# Tuning a minibinder against a beta-hydroxyacyl-ACP dehydratase

The target is the beta-hydroxyacyl-ACP dehydratase of a Planctomycetaceae bacterium.

Target sequence: MRWYWIDRYTEFVRGTRATAVKCVSLAEEHLHDHFMHYPIMPHSLVVEGVAQTGGLLINEYSECREKVVLAKLTKAVFYCEPRPGDVLTYRVQVQYLNASGASITATSHIGEKLHAEFDMMFAYLRDNEFGDKELFTMEDYKHLFFNFHVYDIGTEADGVTPISIPDCFKDPQAS

Starting minibinder: MPRYRQISAHYAQDDDGEYYLVVGMRNEDDPGDIYFEADYVPPEEVPKDAPVYKLSFTIRAMRR

This is the structural model for those sequences.
Amino acid sequence: MRWYWIDRYTEFVRGTRATAVKCVSLAEEHLHDHFMHYPIMPHSLVVEGVAQTGGLLINEYSECREKVVLAKLTKAVFYCEPRPGDVLTYRVQVQYLNASGASITATSHIGEKLHAEFDMMFAYLRDNEFGDKELFTMEDYKHLFFNFHVYDIGTEADGVTPISIPDCFKDPQAS
Amino acid sequence: MPRYRQISAHYAQDDDGEYYLVVGMRNEDDPGDIYFEADYVPPEEVPKDAPVYKLSFTIRAMRR
Repeated sequence: MRWYWIDRYTEFVRGTRATAVKCVSLAEEHLHDHFMHYPIMPHSLVVEGVAQTGGLLINEYSECREKVVLAKLTKAVFYCEPRPGDVLTYRVQVQYLNASGASITATSHIGEKLHAEFDMMFAYLRDNEFGDKELFTMEDYKHLFFNFHVYDIGTEADGVTPISIPDCFKDPQAS
Repeated sequence: MPRYRQISAHYAQDDDGEYYLVVGMRNEDDPGDIYFEADYVPPEEVPKDAPVYKLSFTIRAMRR
């Protein structure tokens, strides 16, 4: 089961801001299996895509030591509807980040057109919500961040220094 | 007083494997203003052929 609601990052500034894209394709399963007469990108999946954009930025900052969830969606305003063939560009900006979580502001655009605006508050989960006591696998996060191009295009917090790959994501045998 | 109208519904699953019905509600007087509710659904009540979207971040913010 796939749970990716973004296609890749196009900007990733460690712990600071990020940009990701989501292509709306007529061939996508979630546009066709529920919608008999018109393929529509559900608003909740836009929210999840924006939350993945920001939440994975926050996850990466803590080296994925803590599970991140959206605790509050304090603003969600939509100005237009995405259509097949559109590319949604999600831009997130960290406003506050500490040991308990983070707040971000975010937008979605279609080209130059403002599609939606969001305010989101993320929290770190400290309890045993993993379902089985096993630690989250670093291999799963490694594949996710590499597939999203984080370490190809990212920068350190200064916005200019190429992002370094955390030791926890390096192949032990390749190092 | 704002009147909200349901504009969407779909099944979702969180990272713990629990199922929800996620409902989108639009403000009739301000069409850009949308909020979401996620209500728990017992696994046996989820239709076998219904698409289920995995939502890793947002379910906790949608529960009421």

Every structure and outcome here is a computational prediction, with no assay behind it.

## The binder loop beside the target helix

The first candidate is Phe57Leu. The binder's Phe57 sits in a loop and rests against target Ala51, Gln52, Gly55, Leu56 and Val68, while its backbone hydrogen-bonds to Glu48 and Leu70. Against the baseline (the best design so far), the candidate is predicted to underperform badly. No reliable bound arrangement emerges, which suggests that leucine, though hydrophobic, cannot replace the broad ring.

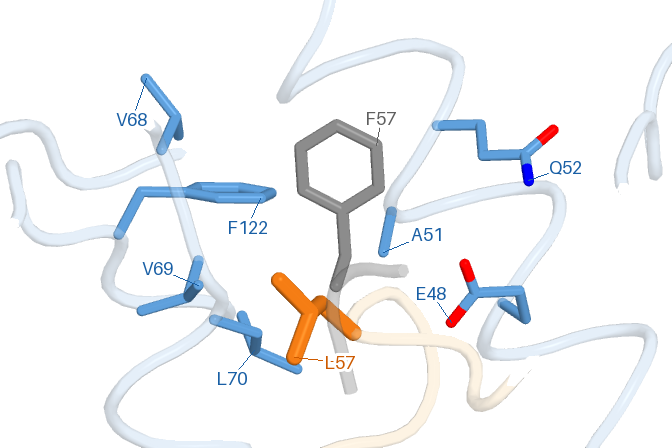
Phe57Leu overlaid on the baseline pose, with the old side chain gray, the new one orange, and target residues including Ala51, Gln52 and Val68 blue. Dashes in these pictures mark polar contacts in a single prediction; the description keeps to bonds found in a majority of the models.

Next come Gln13Phe and Ser56Val together. The binder's Gln13, on the first strand, grazes target Met1, and its loop residue Ser56 lies against target Trp3. Predicted affinity comes out about even, and neither mutation is kept. Phe13 settles onto Met1 and Val56 also reaches target Leu135 and Phe136, but the extra hydrophobic contact brings no evident gain.

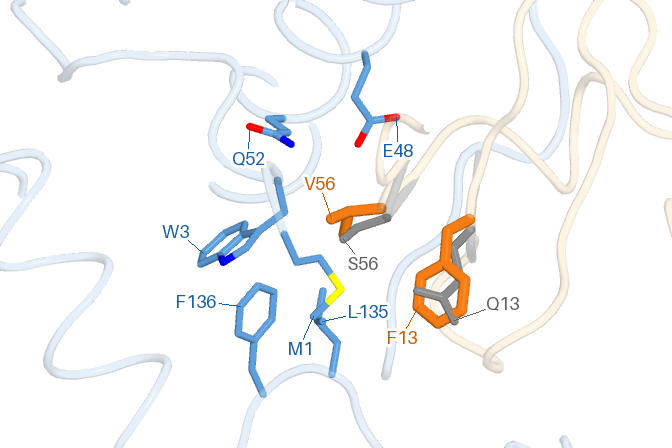
Ser56Val and Gln13Phe with target Met1, Trp3, Leu135 and Phe136.

## Around target Phe78

Phe36Tyr adds a hydroxyl to a ring on the binder's third strand, nestled among target His43, Ser44, Val47, Leu73 and Phe78. Modelled binding falls far short of the baseline. The binder can no longer be placed with confidence, perhaps because this largely nonpolar niche offers the hydroxyl neither room nor a partner.

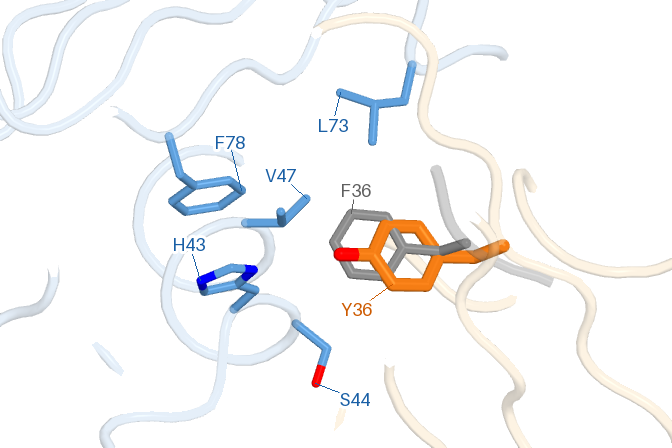
Phe36Tyr with target His43, Val47, Leu73 and Phe78.

Phe36Ser swaps the same ring for a small polar side chain. It would seem to leave predicted affinity far lower. Again no dependable complex forms, plausibly because serine leaves the niche empty.

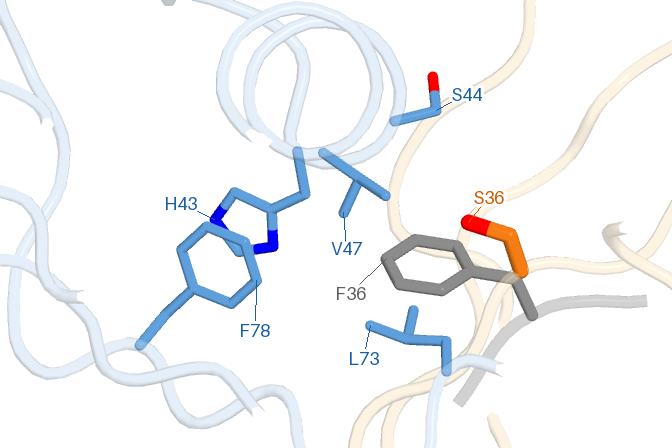
Phe36Ser with target Ser44, Val47, Leu73 and Phe78.

Gly32Tyr changes a binder loop residue whose backbone hydrogen-bonds to that of target Phe78. Its computed standing is far below the baseline. With no trustworthy structure to inspect, one guess is that the large ring crowds the loop out of position.

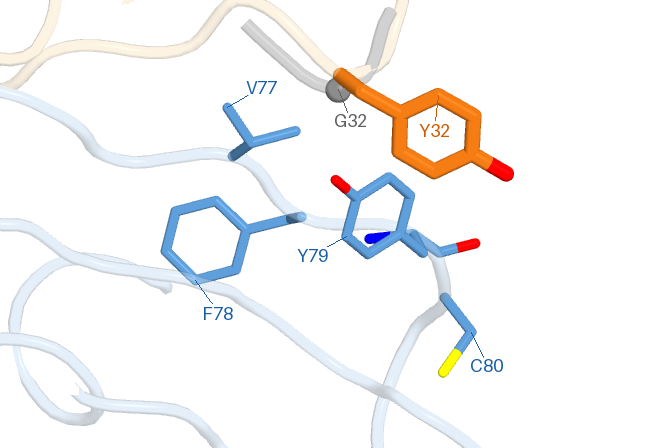
Gly32Tyr overlaid on the baseline pose, near target Val77, Phe78 and Tyr79.

## From target Asp33 to Glu48

This candidate combines Pro51Val and Leu55Ser. The binder's Pro51, in a loop, touches target Asp33 and His34, and its Leu55, on the fourth strand, leans on target Glu48. Predicted affinity comes out far behind. Val51 meets target His32 instead, and Ser55 trades packing for a hydrogen bond to Glu48. Losing either proline's rigidity or leucine's bulk could be responsible.

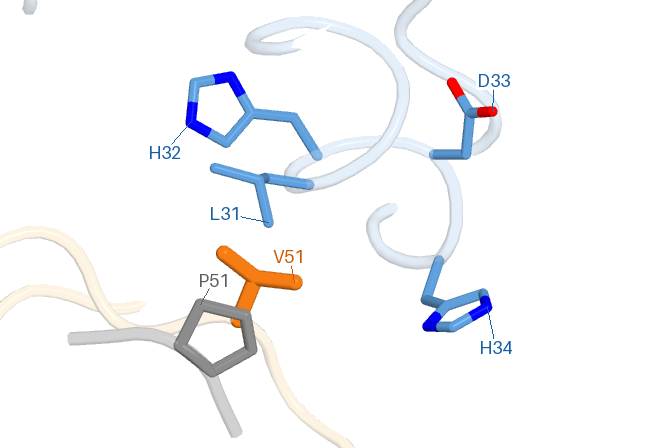
Pro51Val with target His32, Asp33 and His34.

Ser8Glu lengthens a residue on the binder's first strand that has no steady contact with the target. Modelled binding outperforms the baseline, and the mutation is carried forward. Glu8 lies against target Pro42 and His43 and hydrogen-bonds to both the backbone and side chains of His43 and Ser44. These residues begin a helix, where exposed backbone NH groups welcome a negative charge, so the carboxylate probably acts as a cap.

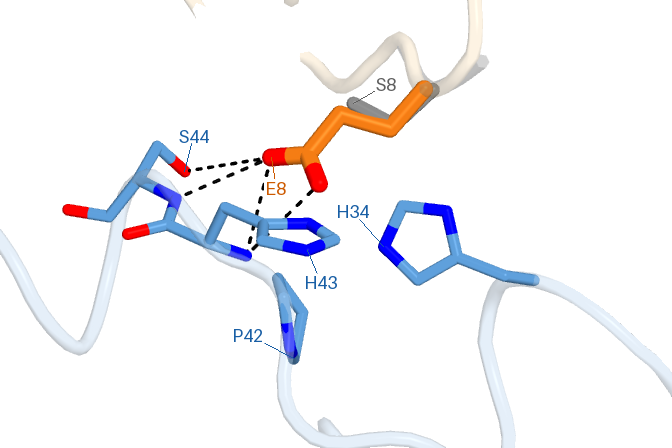
Ser8Glu with target Pro42, His43 and Ser44.

Glu8Tyr and Asp33Glu follow as a pair, changing that carboxylate and a binder loop residue that brushes target Ala76. They appear to leave predicted affinity lower, so Glu8 stays. Tyr8 retains only packing on target His43 and a bond to the Ser44 backbone, while Glu33 skims target Ala76 and Val77. The thinner hydrogen-bond network is a plausible cause, but the mutations are not separated, and a salt bridge from binder Arg26 to target Glu81 also disappears.

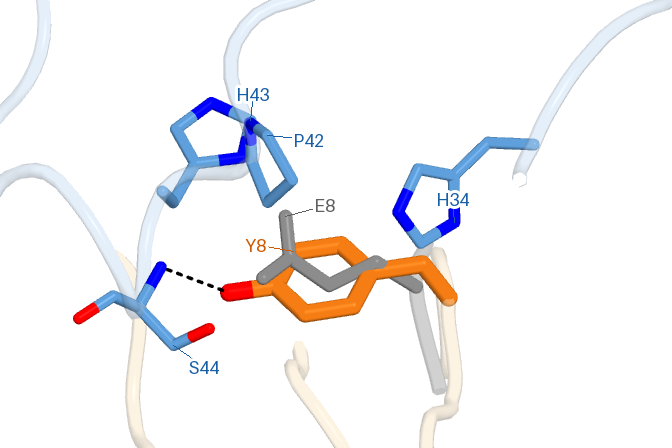
Glu8Tyr with target Pro42, His43 and Ser44.

## Along the target strand at Leu70

Ala61Phe enlarges a residue in the binder's helix that touches target Leu70 and Lys72 and shares a backbone hydrogen bond with Leu70. It is predicted to underperform the baseline by a wide margin. The ring reaches target Leu73, but that backbone bond goes, as does the one from binder Ile34 to target Ala76. The added bulk may wedge the chains apart.

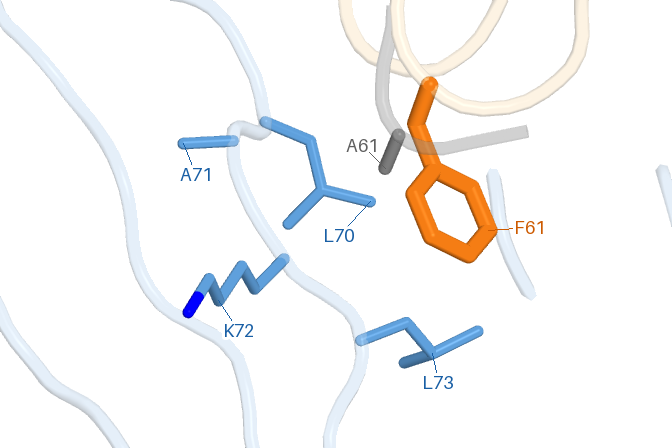
Ala61Phe with target Leu70, Lys72 and Leu73.

Phe57Ile returns to the binder ring beside target Ala51 and Val68, which in this baseline also contacts Phe122. Computed affinity comes out far behind. As with leucine, no convincing bound structure appears, suggesting that a smaller, branched side chain fills this pocket poorly.

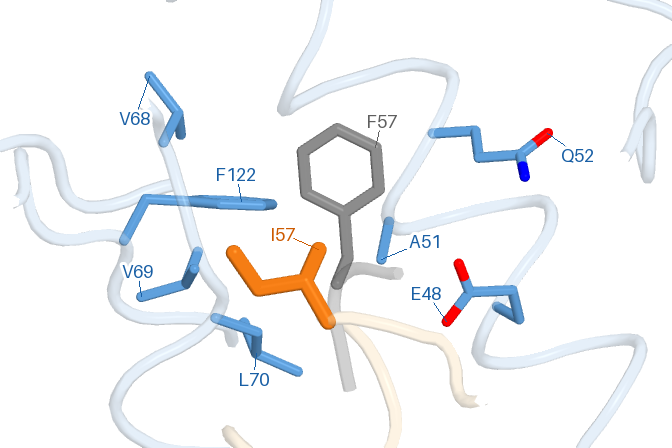
Phe57Ile overlaid on the baseline pose, with target Ala51, Val68, Leu70 and Phe122.

Phe57Glu puts an acid in place of the same ring. Its modelled binding greatly underperforms the baseline. The binder's position is again uncertain, and burying a charge in a mostly hydrophobic pocket near target Glu48 would probably be costly.

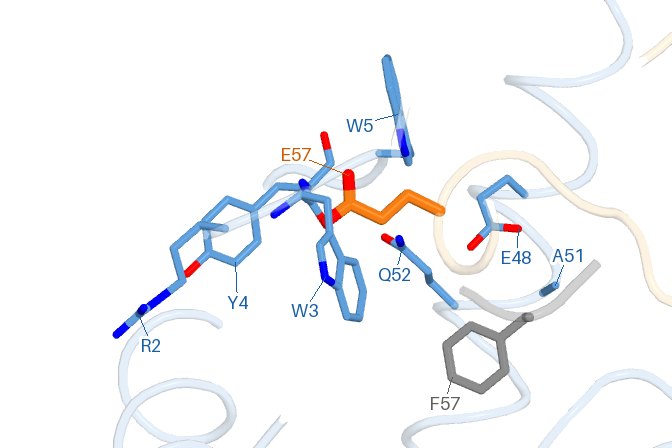
Phe57Glu overlaid on the baseline pose, with target Trp3, Glu48, Ala51 and Gln52.

## Between target Ser44 and Tyr79

Gly32Ala adds a methyl group where the binder's backbone pairs with target Phe78. It would seem to leave predicted affinity higher, and it joins Glu8 in the baseline. Ala32 keeps the backbone bond and now touches target Tyr79, while binder Met62 picks up target Val47. A methyl apparently fits where tyrosine does not, and it may also steady the loop.

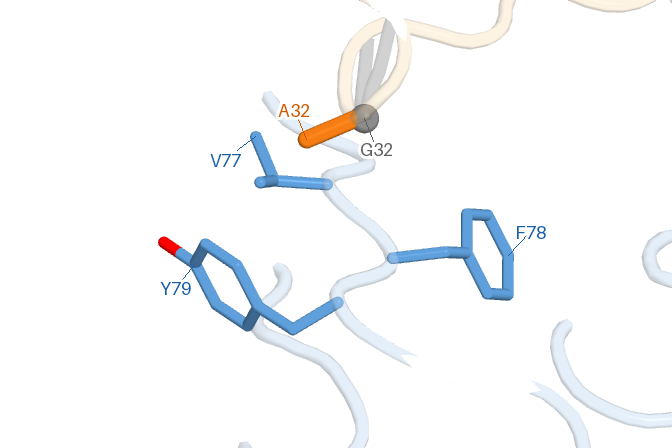
Gly32Ala with target Val77, Phe78 and Tyr79.

His10Asn alters a residue on the binder's first strand that hydrogen-bonds to target Ser44. In the prediction it roughly matches the baseline and is not adopted. Asn10 only grazes target Pro42 and Ser44. The lost bond seems dispensable, perhaps because binder Glu8 already engages Ser44.

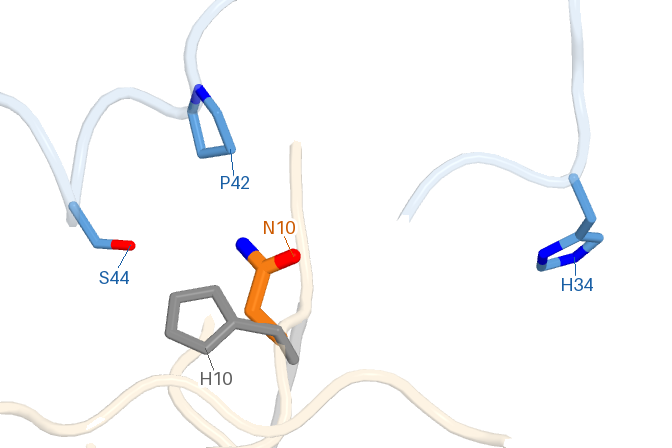
His10Asn with target His34, Pro42 and Ser44.

Phe36Val places a small hydrophobic residue in the niche lined by target Val47, Leu73 and Phe78. Predicted affinity comes out far behind. Val36 reaches only target His43 and Ser44, and binder Ala61 loses its backbone bond to target Leu70. Together with the tyrosine and serine results, this points to a need for a large, wholly nonpolar side chain.

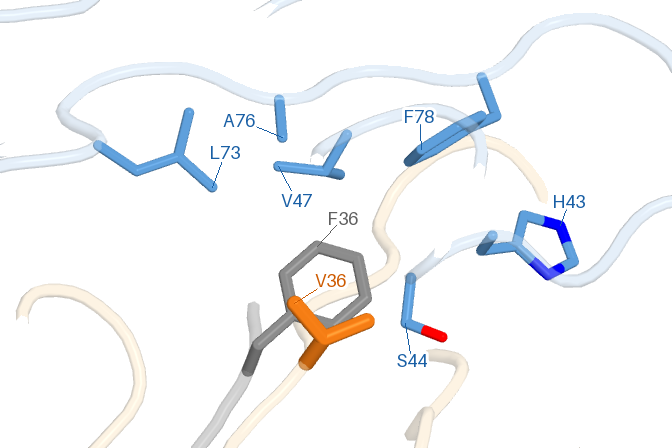
Phe36Val with target His43, Ser44, Val47, Leu73 and Phe78.

## The target's N-terminus and the His30 region

Lys54Met removes a charge from the binder's fourth strand, where lysine lies on target Trp3 and its backbone bonds to Trp5. Modelled binding parallels the baseline, so lysine stays. Met54 adds contacts with target Met1 and Leu135 and a backbone bond to Arg2. The contacts do not explain why this yields no gain.

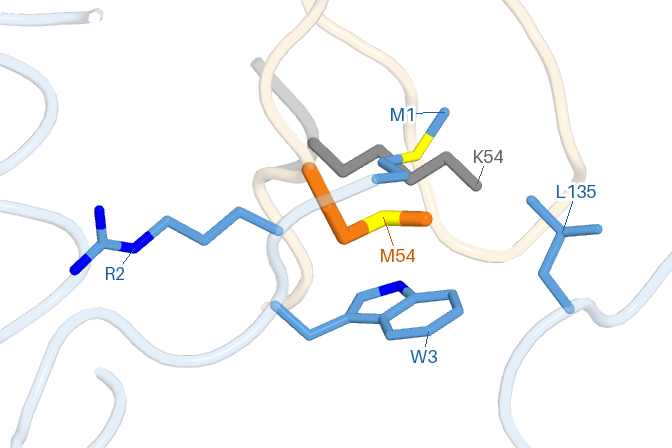
Lys54Met with target Met1, Arg2, Trp3 and Leu135.

Tyr53Gln changes the neighbouring binder residue, which touches target Trp5, His30 and Leu45 and hydrogen-bonds to target Asp33. It appears to leave computed affinity lower. Gln53 preserves all of these but the His30 contact, so the ring's packing probably contributes something a hydrogen bond alone cannot.

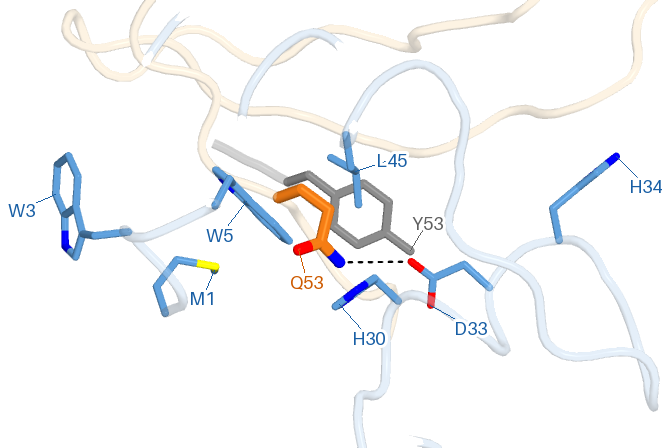
Tyr53Gln with target Trp5, His30, Asp33 and Leu45.

Asp15Glu and Asp33Glu lengthen two acids in binder loops. The first forms a salt bridge with target Lys67 in the starting design, and the second barely reaches target Ala76. The pair is predicted to outperform the baseline, and both are kept. Glu15 rests on target Trp3 instead of Lys67, Glu33 remains peripheral, and binder Phe57 trades its backbone bond with target Leu70 for packing. The longer reach to Trp3 may help, but neither mutation is tested alone.

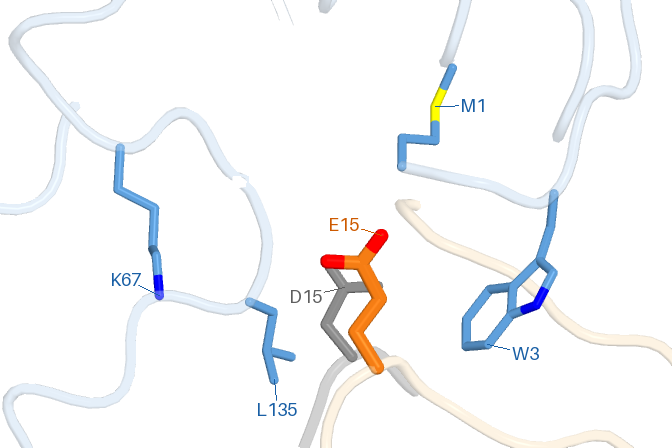
Asp15Glu with target Met1, Trp3, Lys67 and Leu135.

Tyr53Glu replaces the binder ring that now lies against target His30 and Leu45 and hydrogen-bonds to target Asp33 and His34. Predicted affinity comes out behind. Glu53 keeps the Leu45 contact, loses the hydrogen bonds and sits near the target's negative Asp33. Repulsion probably accompanies the loss of ring packing seen with glutamine.

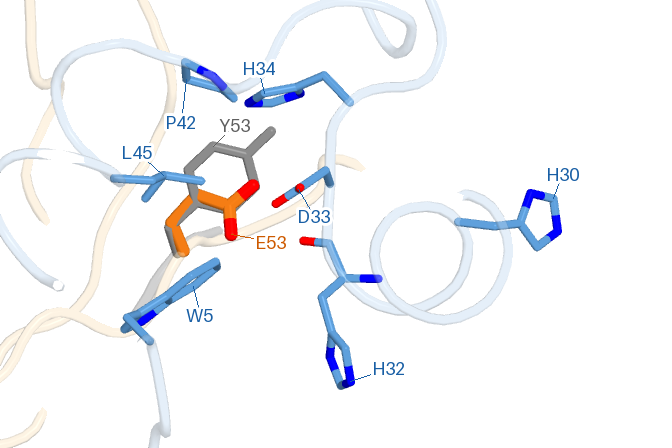
Tyr53Glu with target His30, Asp33, His34 and Leu45.

## The whole interface

The best design carries Ser8Glu, Asp15Glu, Gly32Ala and Asp33Glu. It is predicted to bind far better than the starting design, with a confidently modelled interface.

Final sequence: MPRYRQIEAHYAQDEDGEYYLVVGMRNEDDPAEIYFEADYVPPEEVPKDAPVYKLSFTIRAMRR

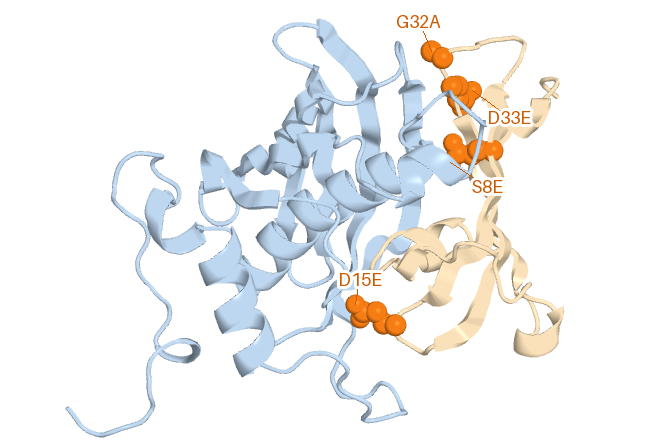
The final complex, with the target pale blue, the binder pale orange and the mutated side chains as orange spheres.

The predictions favor phenylalanine at two binder anchors: position 36, facing target Val47, Leu73 and Phe78, and position 57, facing target Ala51, Val68 and Phe122. Around these they favor glutamate at 8 to meet the helix start at target His43 and Ser44, tyrosine at 53 for both packing and hydrogen bonding, and alanine at 32 and 61, where the backbones run close. Glutamates at 15 and 33 are supported as a pair, as is keeping Pro51 and Leu55.

They disfavor smaller or more polar anchors, bulky rings at 32 or 61, and an acid facing target Asp33. Extra hydrophobic contact near target Met1 and Leu135 is tolerated, but brings no predicted benefit in the candidates that add it.